Tuning an antibody Fv against a polymer-forming cytoskeletal protein

The starting design is an antibody Fv modelled against a polymer-forming cytoskeletal protein from Pseudomonadota, lying mainly across the target's strands. Every structure and verdict here comes from computation, and none has been checked by experiment.

Target sequence: MSDTPRRRHADRISGSPTFIGDGTTLNGNLDCQGDLVVGGKVVGDCSVCGVVTLSEGGRWEGKLEANNAILAGEVEGTVLIREKLEIRKTARIKGTVQARVIAVAEGAVIDGEMAVTSGAPVVEYQEKRRS

Starting Fv: VH: EVQLVESGGGLVQPGRSLRLSCAASGFTFSESTMHWVRQVPGKGLEWVSGILSKTGSKGYVKSVKGRFTISRDNAKNSLYLQMNSLRAEDTALYYCVKTHDSIKKNSLTVSWGQGTLVTVSS VL: DIQMTQSPSTLSASVGDRVTITCRASQSVFLFLAWYQQKPGKAPKFLIYKGSNLARGTPSRFSGSGDGTEFSLTISSLQPDDFATYYCLERLKLPHTFGQGTKVEIK

Backbone model:
């Protein structure tokens, strides 16, 4: 209610993400300037300037390119992340993964090869599920 | 030490079948991606087929798709290539190859067998 | 399928020479490129992975560079043991594709 309508570069709100909901299949290529949240299925190549979140239950077949990503669903193809990639416990990735920094939760399955462009080791961690 | 020992090669007529085997030891077989790579004597290398470690997903070079079947038996530490409808063009030395991408080390290791020769001629 | 093209096909060099071999991909393979060395009658030897990382046992005179579509293998001071055929391999996706090879011969 008292939210200011004011928008500036320093404001904490940068715009609404694009959503591809559960039950939706997109066949084709996607260029997204902002953030993308996928709970459904994408078959194609994507270039995202912002953050991609692939929800548990989401599926991606093709090339997923973004600045940052959080993956909890399934990917078959190539994941290219310019900065930070987090791979959650439920994620299943078949193919190749490249990012500057990668964190992998225990329980994730990656079947393929990984490249960390920063030269740092992959960070492994235990993810606790919240109810 | 990693060992990969191929067997099952030989001389066969076109249209016939062969089954190649690769016995593996010295590493955790179930965690490695396995491949067949072939080489015509005096020629270059050609990747033929691969099978991923965790999902068991398979890939084939176009010229053999539908004729060759890769499989693995993790309990026996063995890789197989069933080669049906063989052609003269399939004549080559067939290598068993192991690859393993270590997440913790951000590294890739690769080991090759010595190969088994398949000759397809009338 | 990804096409891999090596150049040159054959290279004549003397011990001590700096040698560079190139490999070009028909589409970006990002960093997923490996280099192999093969001597007659032997299985290939793994040299370099992910563009520039030396495999265990690869002498420090070997180096790799590049990403995307253009990659190079350089031997800073050629040794007698380095006369061999060299192959690049893209490892982005199945099916994988080798380059056609570069034979390094004694001049």
């Amino acid at each position: 209610m008292s939210d200011t309508p004011r928008r500036r570069h320093a404001d904490r709100i940068s715009g609404s993400p694009t959503f591809i909901g559960d039950g939706t299949t997109l066949n084709g290529n996607l260029d997204c300037q902002g953030d993308l949240v996928v709970g459904g299925k994408v078959v194609g190549d994507c270039s995202v300037c912002g953050v991609v979140t692939l929800s548990e239950g989401g599926r991606w077949e093709g090339k997923l390119e973004a600045n940052n990503a959080i993956l909890a669903g399934e990917v078959e193809g190539t994941v290219l992340i310019r900065e930070k990639l987090e791979i959650r416990k439920t994620a299943r990735i078949k193919g190749t993964v490249q990012a500057r920094v990668i964190a992998v939760a225990e329980g994730a399955v990656i079947d393929g090869e990984m490249a960390v462009t920063s030269g740092a080791p992959v960070v492994e961690y235990q993810e606790k599920r919240r109810s | 030490e990693v060992q990969l020992v191929e067997s099952g090669g030989g001389l066969v007529q076109p249209g016939r079948s062969l089954r190649l085997s690769c016995a593996a030891s010295g590493f955790t077989f179930s965690e490695s991606t396995m491949h067949w790579v072939r080489q015509v004597p005096g020629k270059g290398l050609e990747w033929v087929s691969g099978i991923l470690s965790k999902t068991g997903s398979k890939g084939y070079v176009k010229s053999v798709k539908g004729r060759f079947t890769i499989s693995r038996d993790n309990a026996k530490n063995s890789l197989y290539l069933q080669m049906n409808s063989l052609r003269a063009e399939d004549t080559a030395l067939y290598y068993c190859v192991k690859t393993h991408d270590s997440i913790k080390k951000n590294s890739l290791t690769v080991s090759w067998g010595q190969g088994t020769l398949v000759t397809v001629s009338s | 399928d990804i096409q891999m093209t090596q150049s040159p096909s054959t290279l004549s060099a003397s011990v001590g020479d700096r040698v560079t071999i190139t490999c070009r991909a028909s589409q970006s393979v990002f960093l997923f490129l490996a280099w192999y060395q093969q001597k007659p009658g032997k299985a290939p030897k793994f040299l370099i992975y992910k563009g520039s990382n030396l495999a265990r046992g690869t002498p420090s005179r070997f180096s790799g560079s590049g990403d995307g579509t253009e990659f190079s293998l350089t031997i800073s001071s050629l040794q007698p043991d380095d006369f061999a055929t060299y192959y690049c391999l893209e490892r982005l996706k199945l099916p994988h594709t080798f380059g056609q090879g570069t034979k390094v011969e004694i001049k």

Numbering runs sequentially along each chain, without an antibody numbering scheme. In the heavy chain, CDR-H2 gathers around target Asp111, while CDR-H3 reaches from target Glu113 to Glu124. Light-chain CDR-L1 covers target Thr78, Leu80, Gln98 and Ala115, and CDR-L3 meets target Thr96 and Glu113. Each round mutates the reference, meaning the best design so far, and is judged against it.

Round 1 puts arginine in place of heavy-chain Lys54 and phenylalanine in place of light-chain Leu31. The modelled interface deteriorates sharply. Lys54 rests on target Val109 and hydrogen-bonds to Ile110 and Asp111, while Leu31 makes a backbone hydrogen bond to target Gln98. The variant has no reliable pose. Either larger side chain might disturb those bonds.

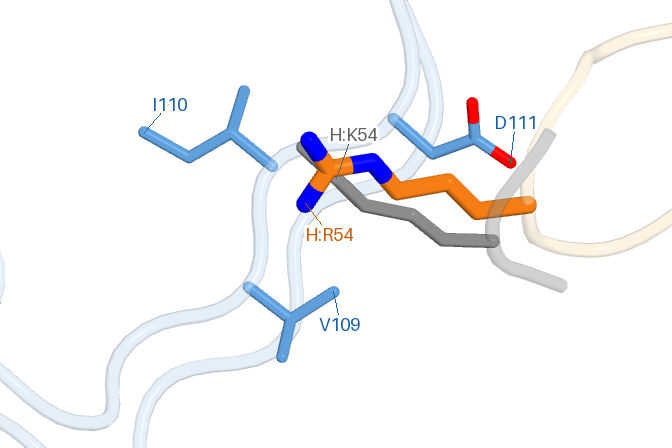
Arginine (new, orange) in place of heavy-chain Lys54 (old, gray), with target Val109, Ile110 and Asp111 in blue. Here and below, any dashes link polar atoms that lie close in one sampled model; the discussion ignores those that don't recur across predictions.

Round 2 tries alanine in place of heavy-chain Ile103 and tryptophan in place of light-chain Phe32. This is expected to reduce affinity greatly. Ile103 contacts target Met114 and Val122, and Phe32 spreads over target Thr96, Gln98 and Glu113 through Ala115. With no dependable pose to inspect, lost hydrophobic contact and an oversized ring are both plausible causes.

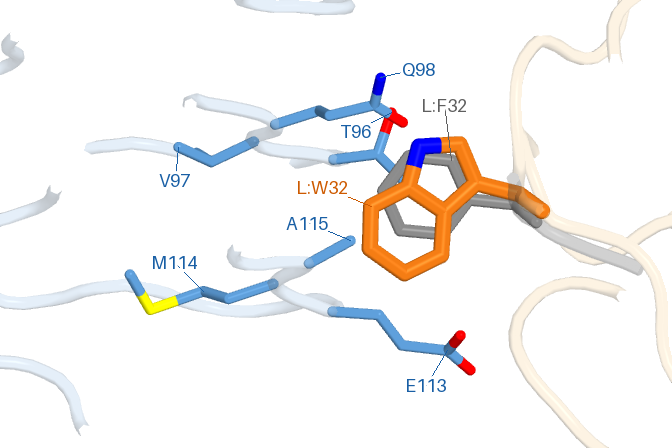
Tryptophan in place of light-chain Phe32, overlaid on the reference pose near target Thr96, Gln98 and Glu113 through Ala115.

In round 3, glycine goes in place of light-chain Phe30, and the modelled interface improves. The ring's contacts with target Thr78 and Leu80 disappear, and glycine only grazes Gln98. However, light-chain Leu92 now reaches Thr78 and light-chain Leu31 reaches target Thr117, though heavy-chain Lys54 leaves Val109. Removing bulk may let the neighbouring loops settle better. This becomes the reference.

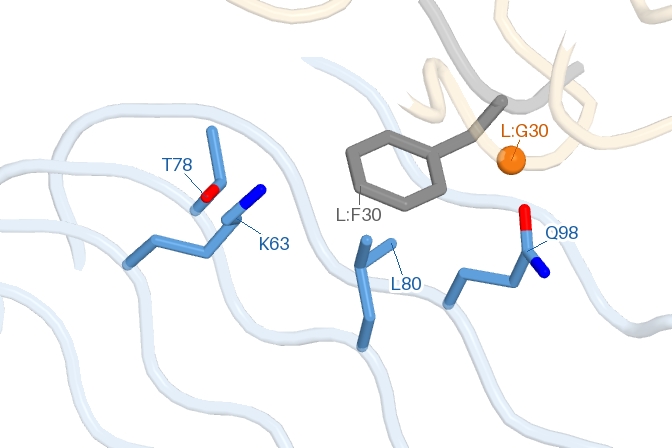
Glycine in place of light-chain Phe30, near target Thr78, Leu80 and Gln98.

Round 4 places arginine in place of the new light-chain Gly30. Predicted affinity falls steeply. Where glycine skims target Gln98, arginine leaves the complex without a trustworthy pose. Together with round 3, this suggests that the position does better without a big side chain.

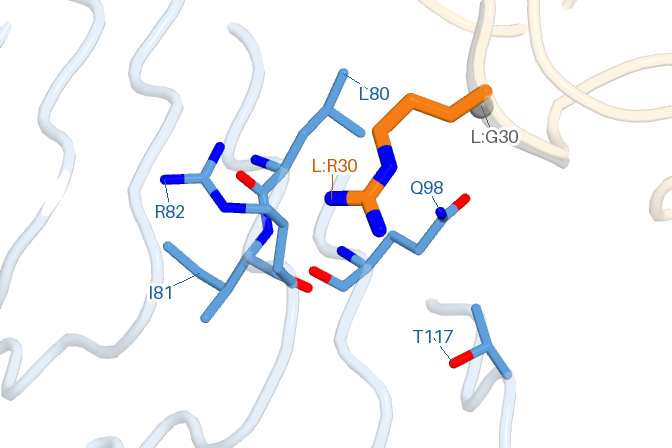
Arginine in place of light-chain Gly30, overlaid on the reference pose near target Leu80, Arg82 and Gln98.

Round 5 combines histidine in place of heavy-chain Leu52 with glutamine in place of light-chain Leu92. The modelled interface deteriorates badly. The leucines lie against target Asp111 and Thr78 respectively, and the variant's placement is uncertain. Both mutations make a nonpolar contact more polar, which may cost more in lost hydration than it returns.

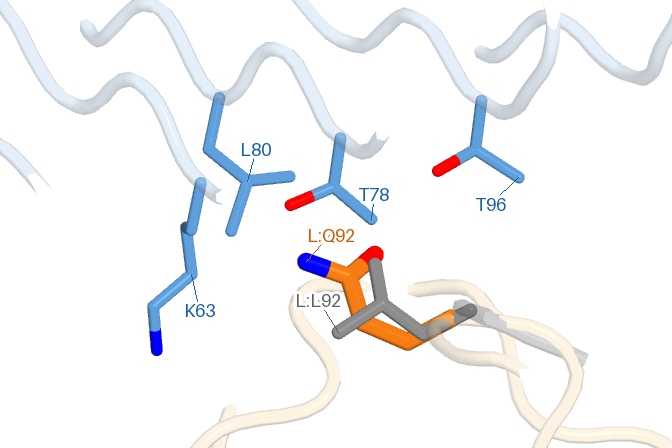
Glutamine in place of light-chain Leu92, overlaid on the reference pose near target Thr78, Leu80 and Thr96.

Round 6 has only proline in place of light-chain Leu92, and it is expected to reduce affinity severely. Besides touching target Thr78, Leu92 hydrogen-bonds to Thr96 through its backbone. No convincing pose remains. Proline restricts the backbone and lacks an amide hydrogen, so it probably disrupts that arrangement.

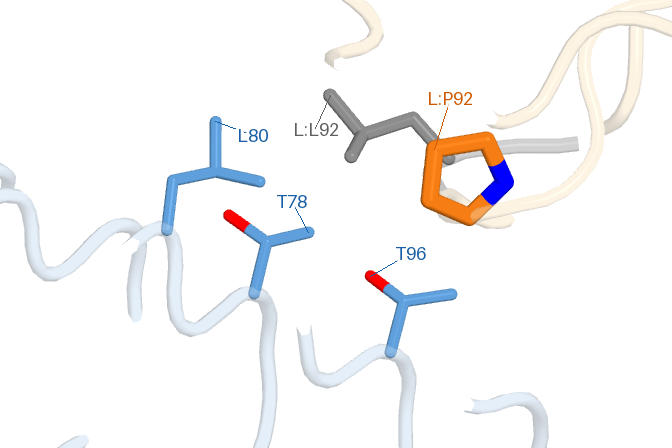
Proline in place of light-chain Leu92, overlaid on the reference pose near target Thr78, Leu80 and Thr96.

With glutamate in place of light-chain Gln27 in round 7, the modelled interface is essentially unchanged in quality. A glancing contact with target Lys63 becomes a salt bridge, but charge pairs at the rim compete with water and often add little. The mutation is not kept.

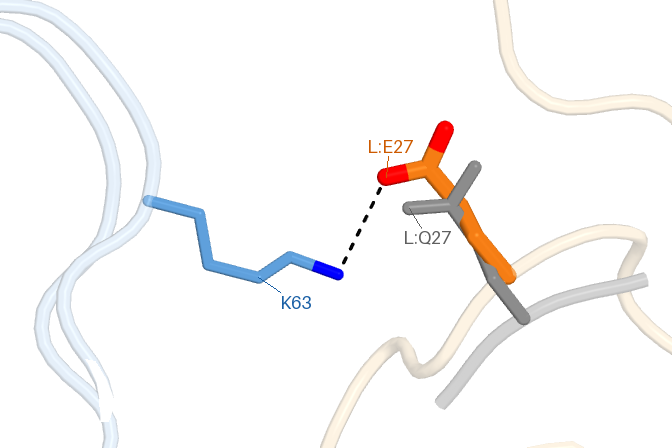
Glutamate in place of light-chain Gln27, beside target Lys63.

Round 8 uses glycine in place of heavy-chain Ser57 and threonine in place of light-chain Arg91. A large drop in affinity is predicted. Ser57 only brushes target Glu76 and Lys94, whereas Arg91 forms a salt bridge with target Glu113. The variant cannot be placed with confidence. Losing that bridge is the likelier cause, although glycine could also loosen CDR-H2.

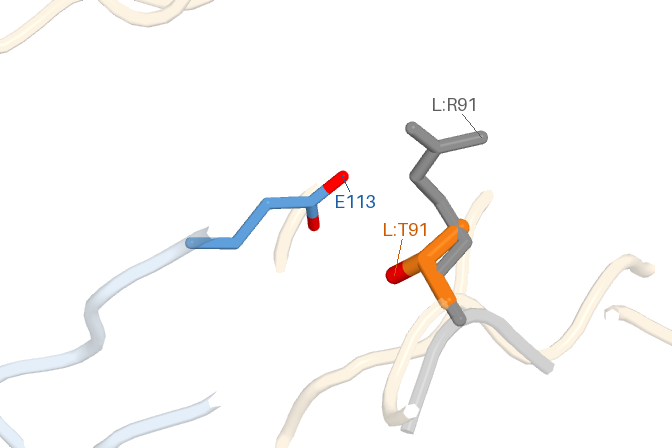
Threonine in place of light-chain Arg91, overlaid on the reference pose beside target Glu113.

Round 9 brings alanine in place of heavy-chain Ser53 and glycine in place of light-chain Phe32. The modelled interface deteriorates drastically. The mutations remove a hydroxyl that hydrogen-bonds to target Asp111 and a ring spanning the target strands around Val97 and Met114. Either loss could explain why no firm pose emerges.

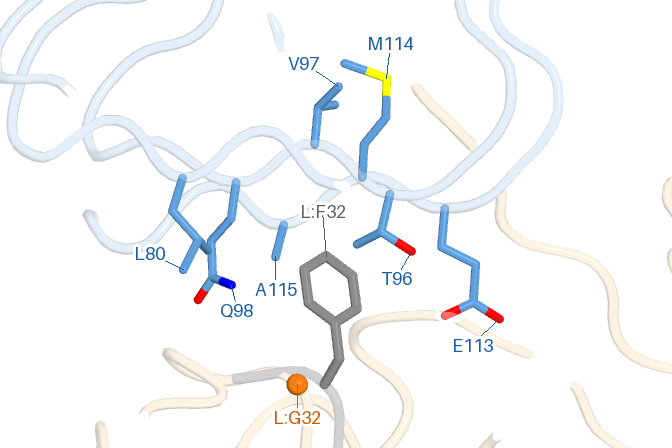
Glycine in place of light-chain Phe32, near target Thr96 through Gln98 and Glu113 through Ala115.

Round 10 introduces glutamine in place of heavy-chain Asn106 and phenylalanine in place of light-chain Leu94. The pair is expected to enhance affinity. Asn106 only skirts target Met114 through Val116, while the longer glutamine reaches Pro121. Neither residue at position 94 makes lasting target contact. Elsewhere, heavy-chain Leu52 gains target Lys94, light-chain Leu31 gains Ala115, and heavy-chain Asp101 no longer sits close to the like charge of Glu113. These shifts may help, but neither mutation can be credited alone. Both join the reference.

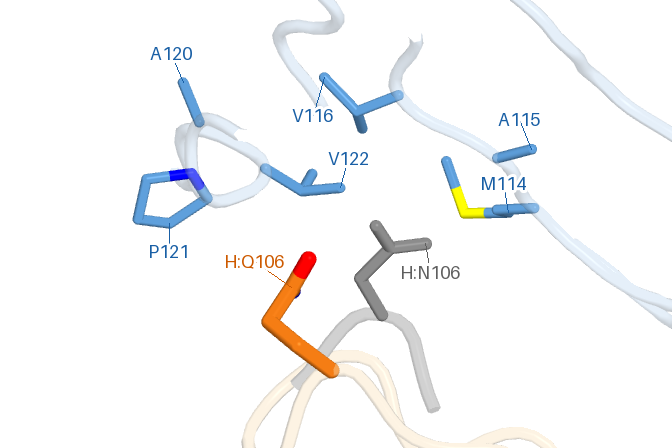
Glutamine in place of heavy-chain Asn106, near target Met114, Val116 and Pro121.

Round 11 sets tyrosine in place of heavy-chain Thr55 and arginine in place of light-chain Gly30. The modelled interface deteriorates heavily. Thr55 contacts target Lys94 and hydrogen-bonds to Asp111 through side chain and backbone, and tyrosine trades all this for contact with Val109. Arginine gains target Leu80 and a salt bridge to Glu65, but light-chain Leu31 loses Ala115 and Thr117, and heavy-chain Lys54 loses its bond to Ile110. The new contacts apparently cannot replace the old.

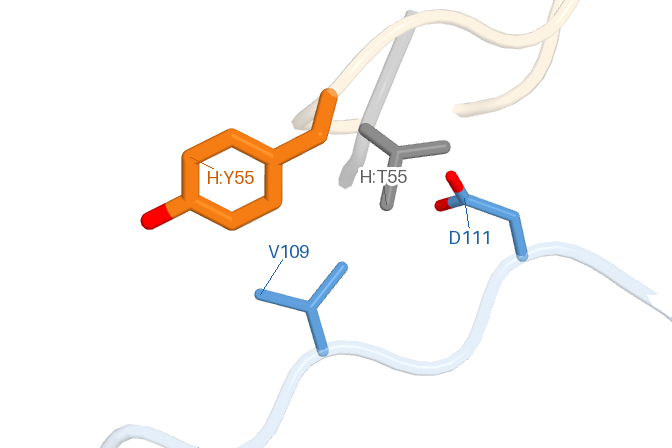
Tyrosine in place of heavy-chain Thr55, with the old binder overlaid on the new pose near target Val109 and Asp111.

In round 12, valine goes in place of heavy-chain Leu52 and leucine in place of light-chain Phe32. Expected affinity is much lower. Leu52 lies on target Lys94 and Asp111, Phe32 covers its broad patch, and the variant has no settled pose. Both replacements are hydrophobic but smaller, which suggests that reach or shape matters at one or both sites.

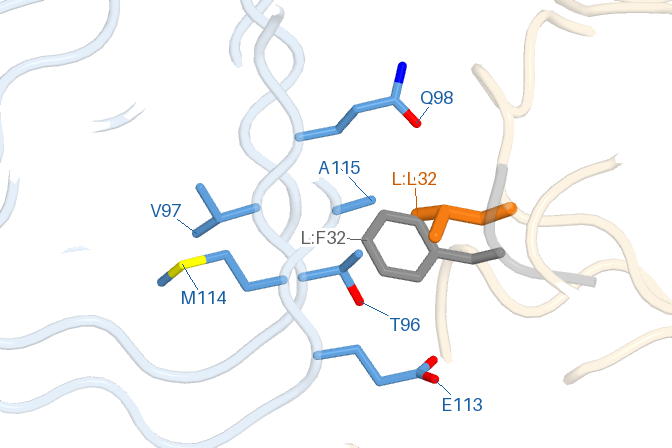
Leucine in place of light-chain Phe32, near target Thr96 through Gln98 and Glu113 through Ala115.

Round 13 tests glutamate in place of light-chain Phe32 and isoleucine in place of light-chain Leu92. The modelled interface deteriorates greatly, and no credible pose is found. Glutamate would put a negative charge where the ring meets target Glu113. Isoleucine branches next to the backbone that bonds to target Thr96, so it may contribute too.

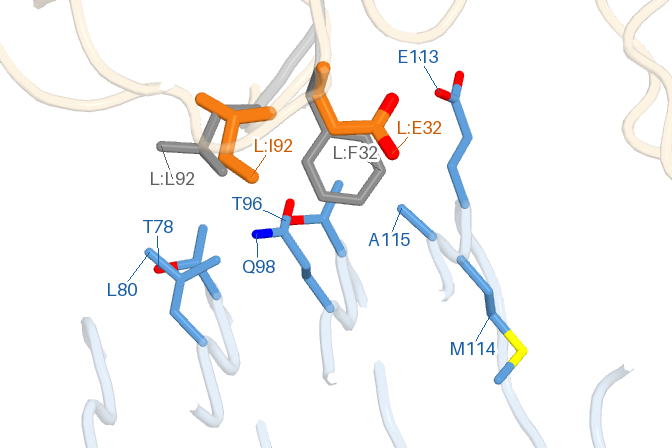
Glutamate and isoleucine in place of light-chain Phe32 and Leu92, overlaid on the reference pose near target Thr78, Thr96 and Glu113.

Round 14 puts phenylalanine in place of both heavy-chain Asp101 and light-chain Leu92. This is expected to enhance affinity. Phe101 gives up aspartate's hydrogen bond to the target Met114 backbone, but lies against Glu113 and Met114 without adding negative charge. Phe92 keeps the Thr96 bond and extends from target Thr78 to Lys63 and Leu80, covering ground that light-chain Phe30 once touched. Heavy-chain Ser57 gains a hydrogen bond to target Glu76, and heavy-chain Ile103 and Gln106 reach Ile110 and Met114 respectively. Light-chain Lys50 loses its Met114 bond and light-chain Leu31 leaves Thr117. Broader packing plausibly outweighs these losses, though each ring's share is unknown. Both enter the reference.

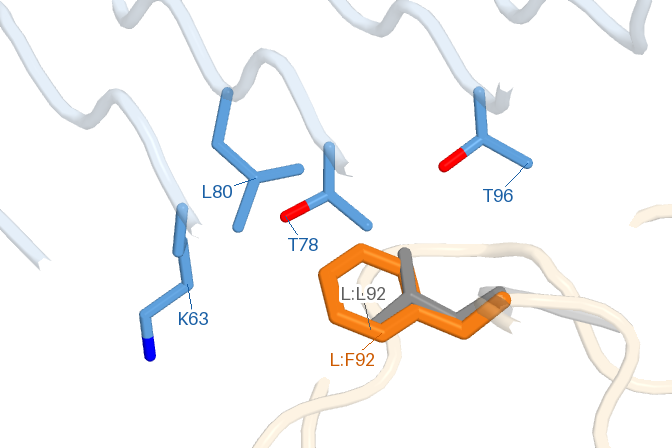
Phenylalanine in place of light-chain Leu92, near target Lys63, Thr78, Leu80 and Thr96.

Round 15 has glutamate in place of both heavy-chain Lys54 and light-chain Arg91. Predicted affinity plunges. The original residues face target Asp111 and Glu113 respectively, so reversing their charges probably turns attraction into repulsion. The variant finds no reliable pose.

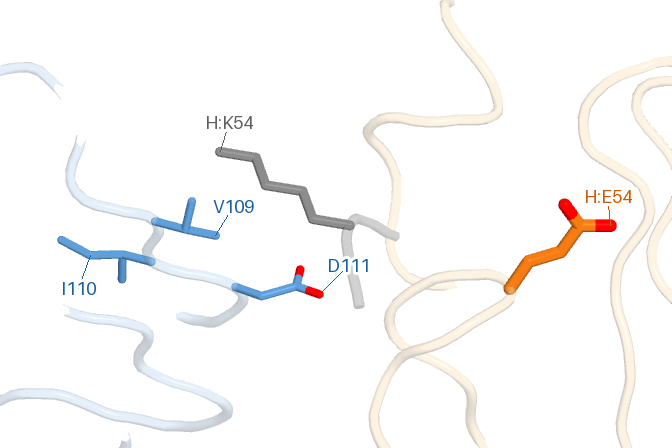
Glutamate in place of heavy-chain Lys54, overlaid on the reference pose near target Val109, Ile110 and Asp111.

Round 16 pairs alanine in place of heavy-chain Gly56 with proline in place of heavy-chain Leu108. The modelled interface deteriorates. Position 56 grazes target Asp111 either way, but proline keeps little of leucine's contact with target Glu113. Heavy-chain Ile103 and Gln106 lose their recent gains and light-chain Arg91 packs less against Glu113, although light-chain Lys50 regains its Met114 bond. Proline may reshape CDR-H3, but its effect is not isolated.

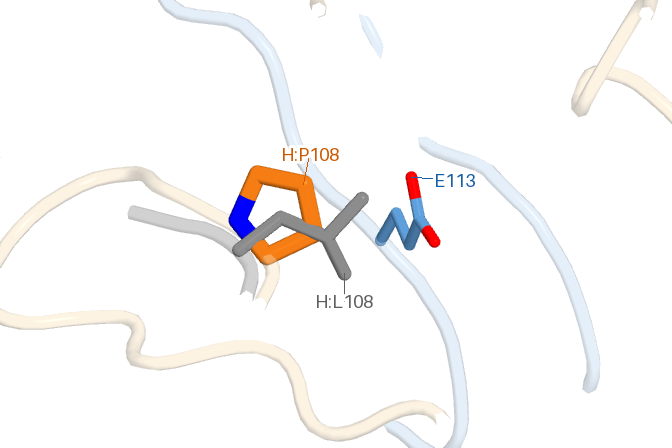
Proline in place of heavy-chain Leu108, beside target Glu113.

The best design overall comes from round 14, with a confidently modelled interface far better than the starting one. It carries heavy-chain Phe101 and Gln106 and light-chain Gly30, Phe92 and Phe94.

Final Fv: VH: EVQLVESGGGLVQPGRSLRLSCAASGFTFSESTMHWVRQVPGKGLEWVSGILSKTGSKGYVKSVKGRFTISRDNAKNSLYLQMNSLRAEDTALYYCVKTHFSIKKQSLTVSWGQGTLVTVSS VL: DIQMTQSPSTLSASVGDRVTITCRASQSVGLFLAWYQQKPGKAPKFLIYKGSNLARGTPSRFSGSGDGTEFSLTISSLQPDDFATYYCLERFKFPHTFGQGTKVEIK

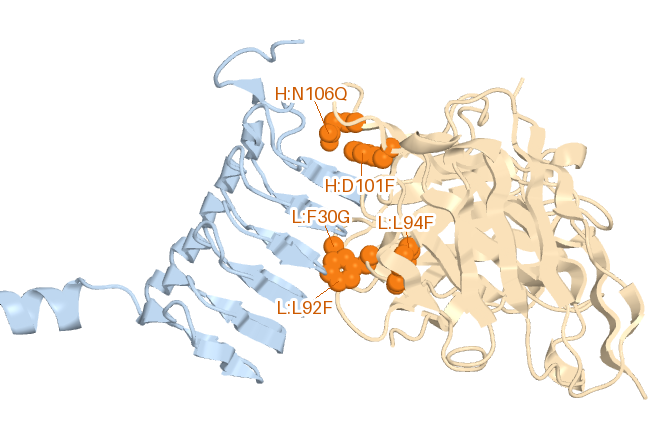
The final complex, with the target pale blue, the binder pale orange and side chains that differ from the start as orange spheres.

For this target, the predictions favor a binder that accommodates its acidic strand. Target Asp111 takes hydrogen bonds from small polar residues, heavy-chain Ser53 and Thr55, with heavy-chain Leu52 and Lys54 alongside. Target Glu113 pairs with positively charged light-chain Arg91 and is flanked by nonpolar heavy-chain Phe101 and Leu108. Phenylalanine suits light-chain position 32, across the strands, and position 92, over target Thr78 and Leu80. Backbone hydrogen bonds from light-chain positions 31 and 92 to target Gln98 and Thr96 are worth preserving, and light-chain position 30 does best as glycine among the residues tried.

The predictions argue against bulk at light-chain position 30 and proline at light-chain position 92. More tentatively, since the evidence comes from paired mutations, they discourage replacing light-chain Phe32, putting proline at heavy-chain position 108, or introducing acidic residues opposite target Asp111 and Glu113.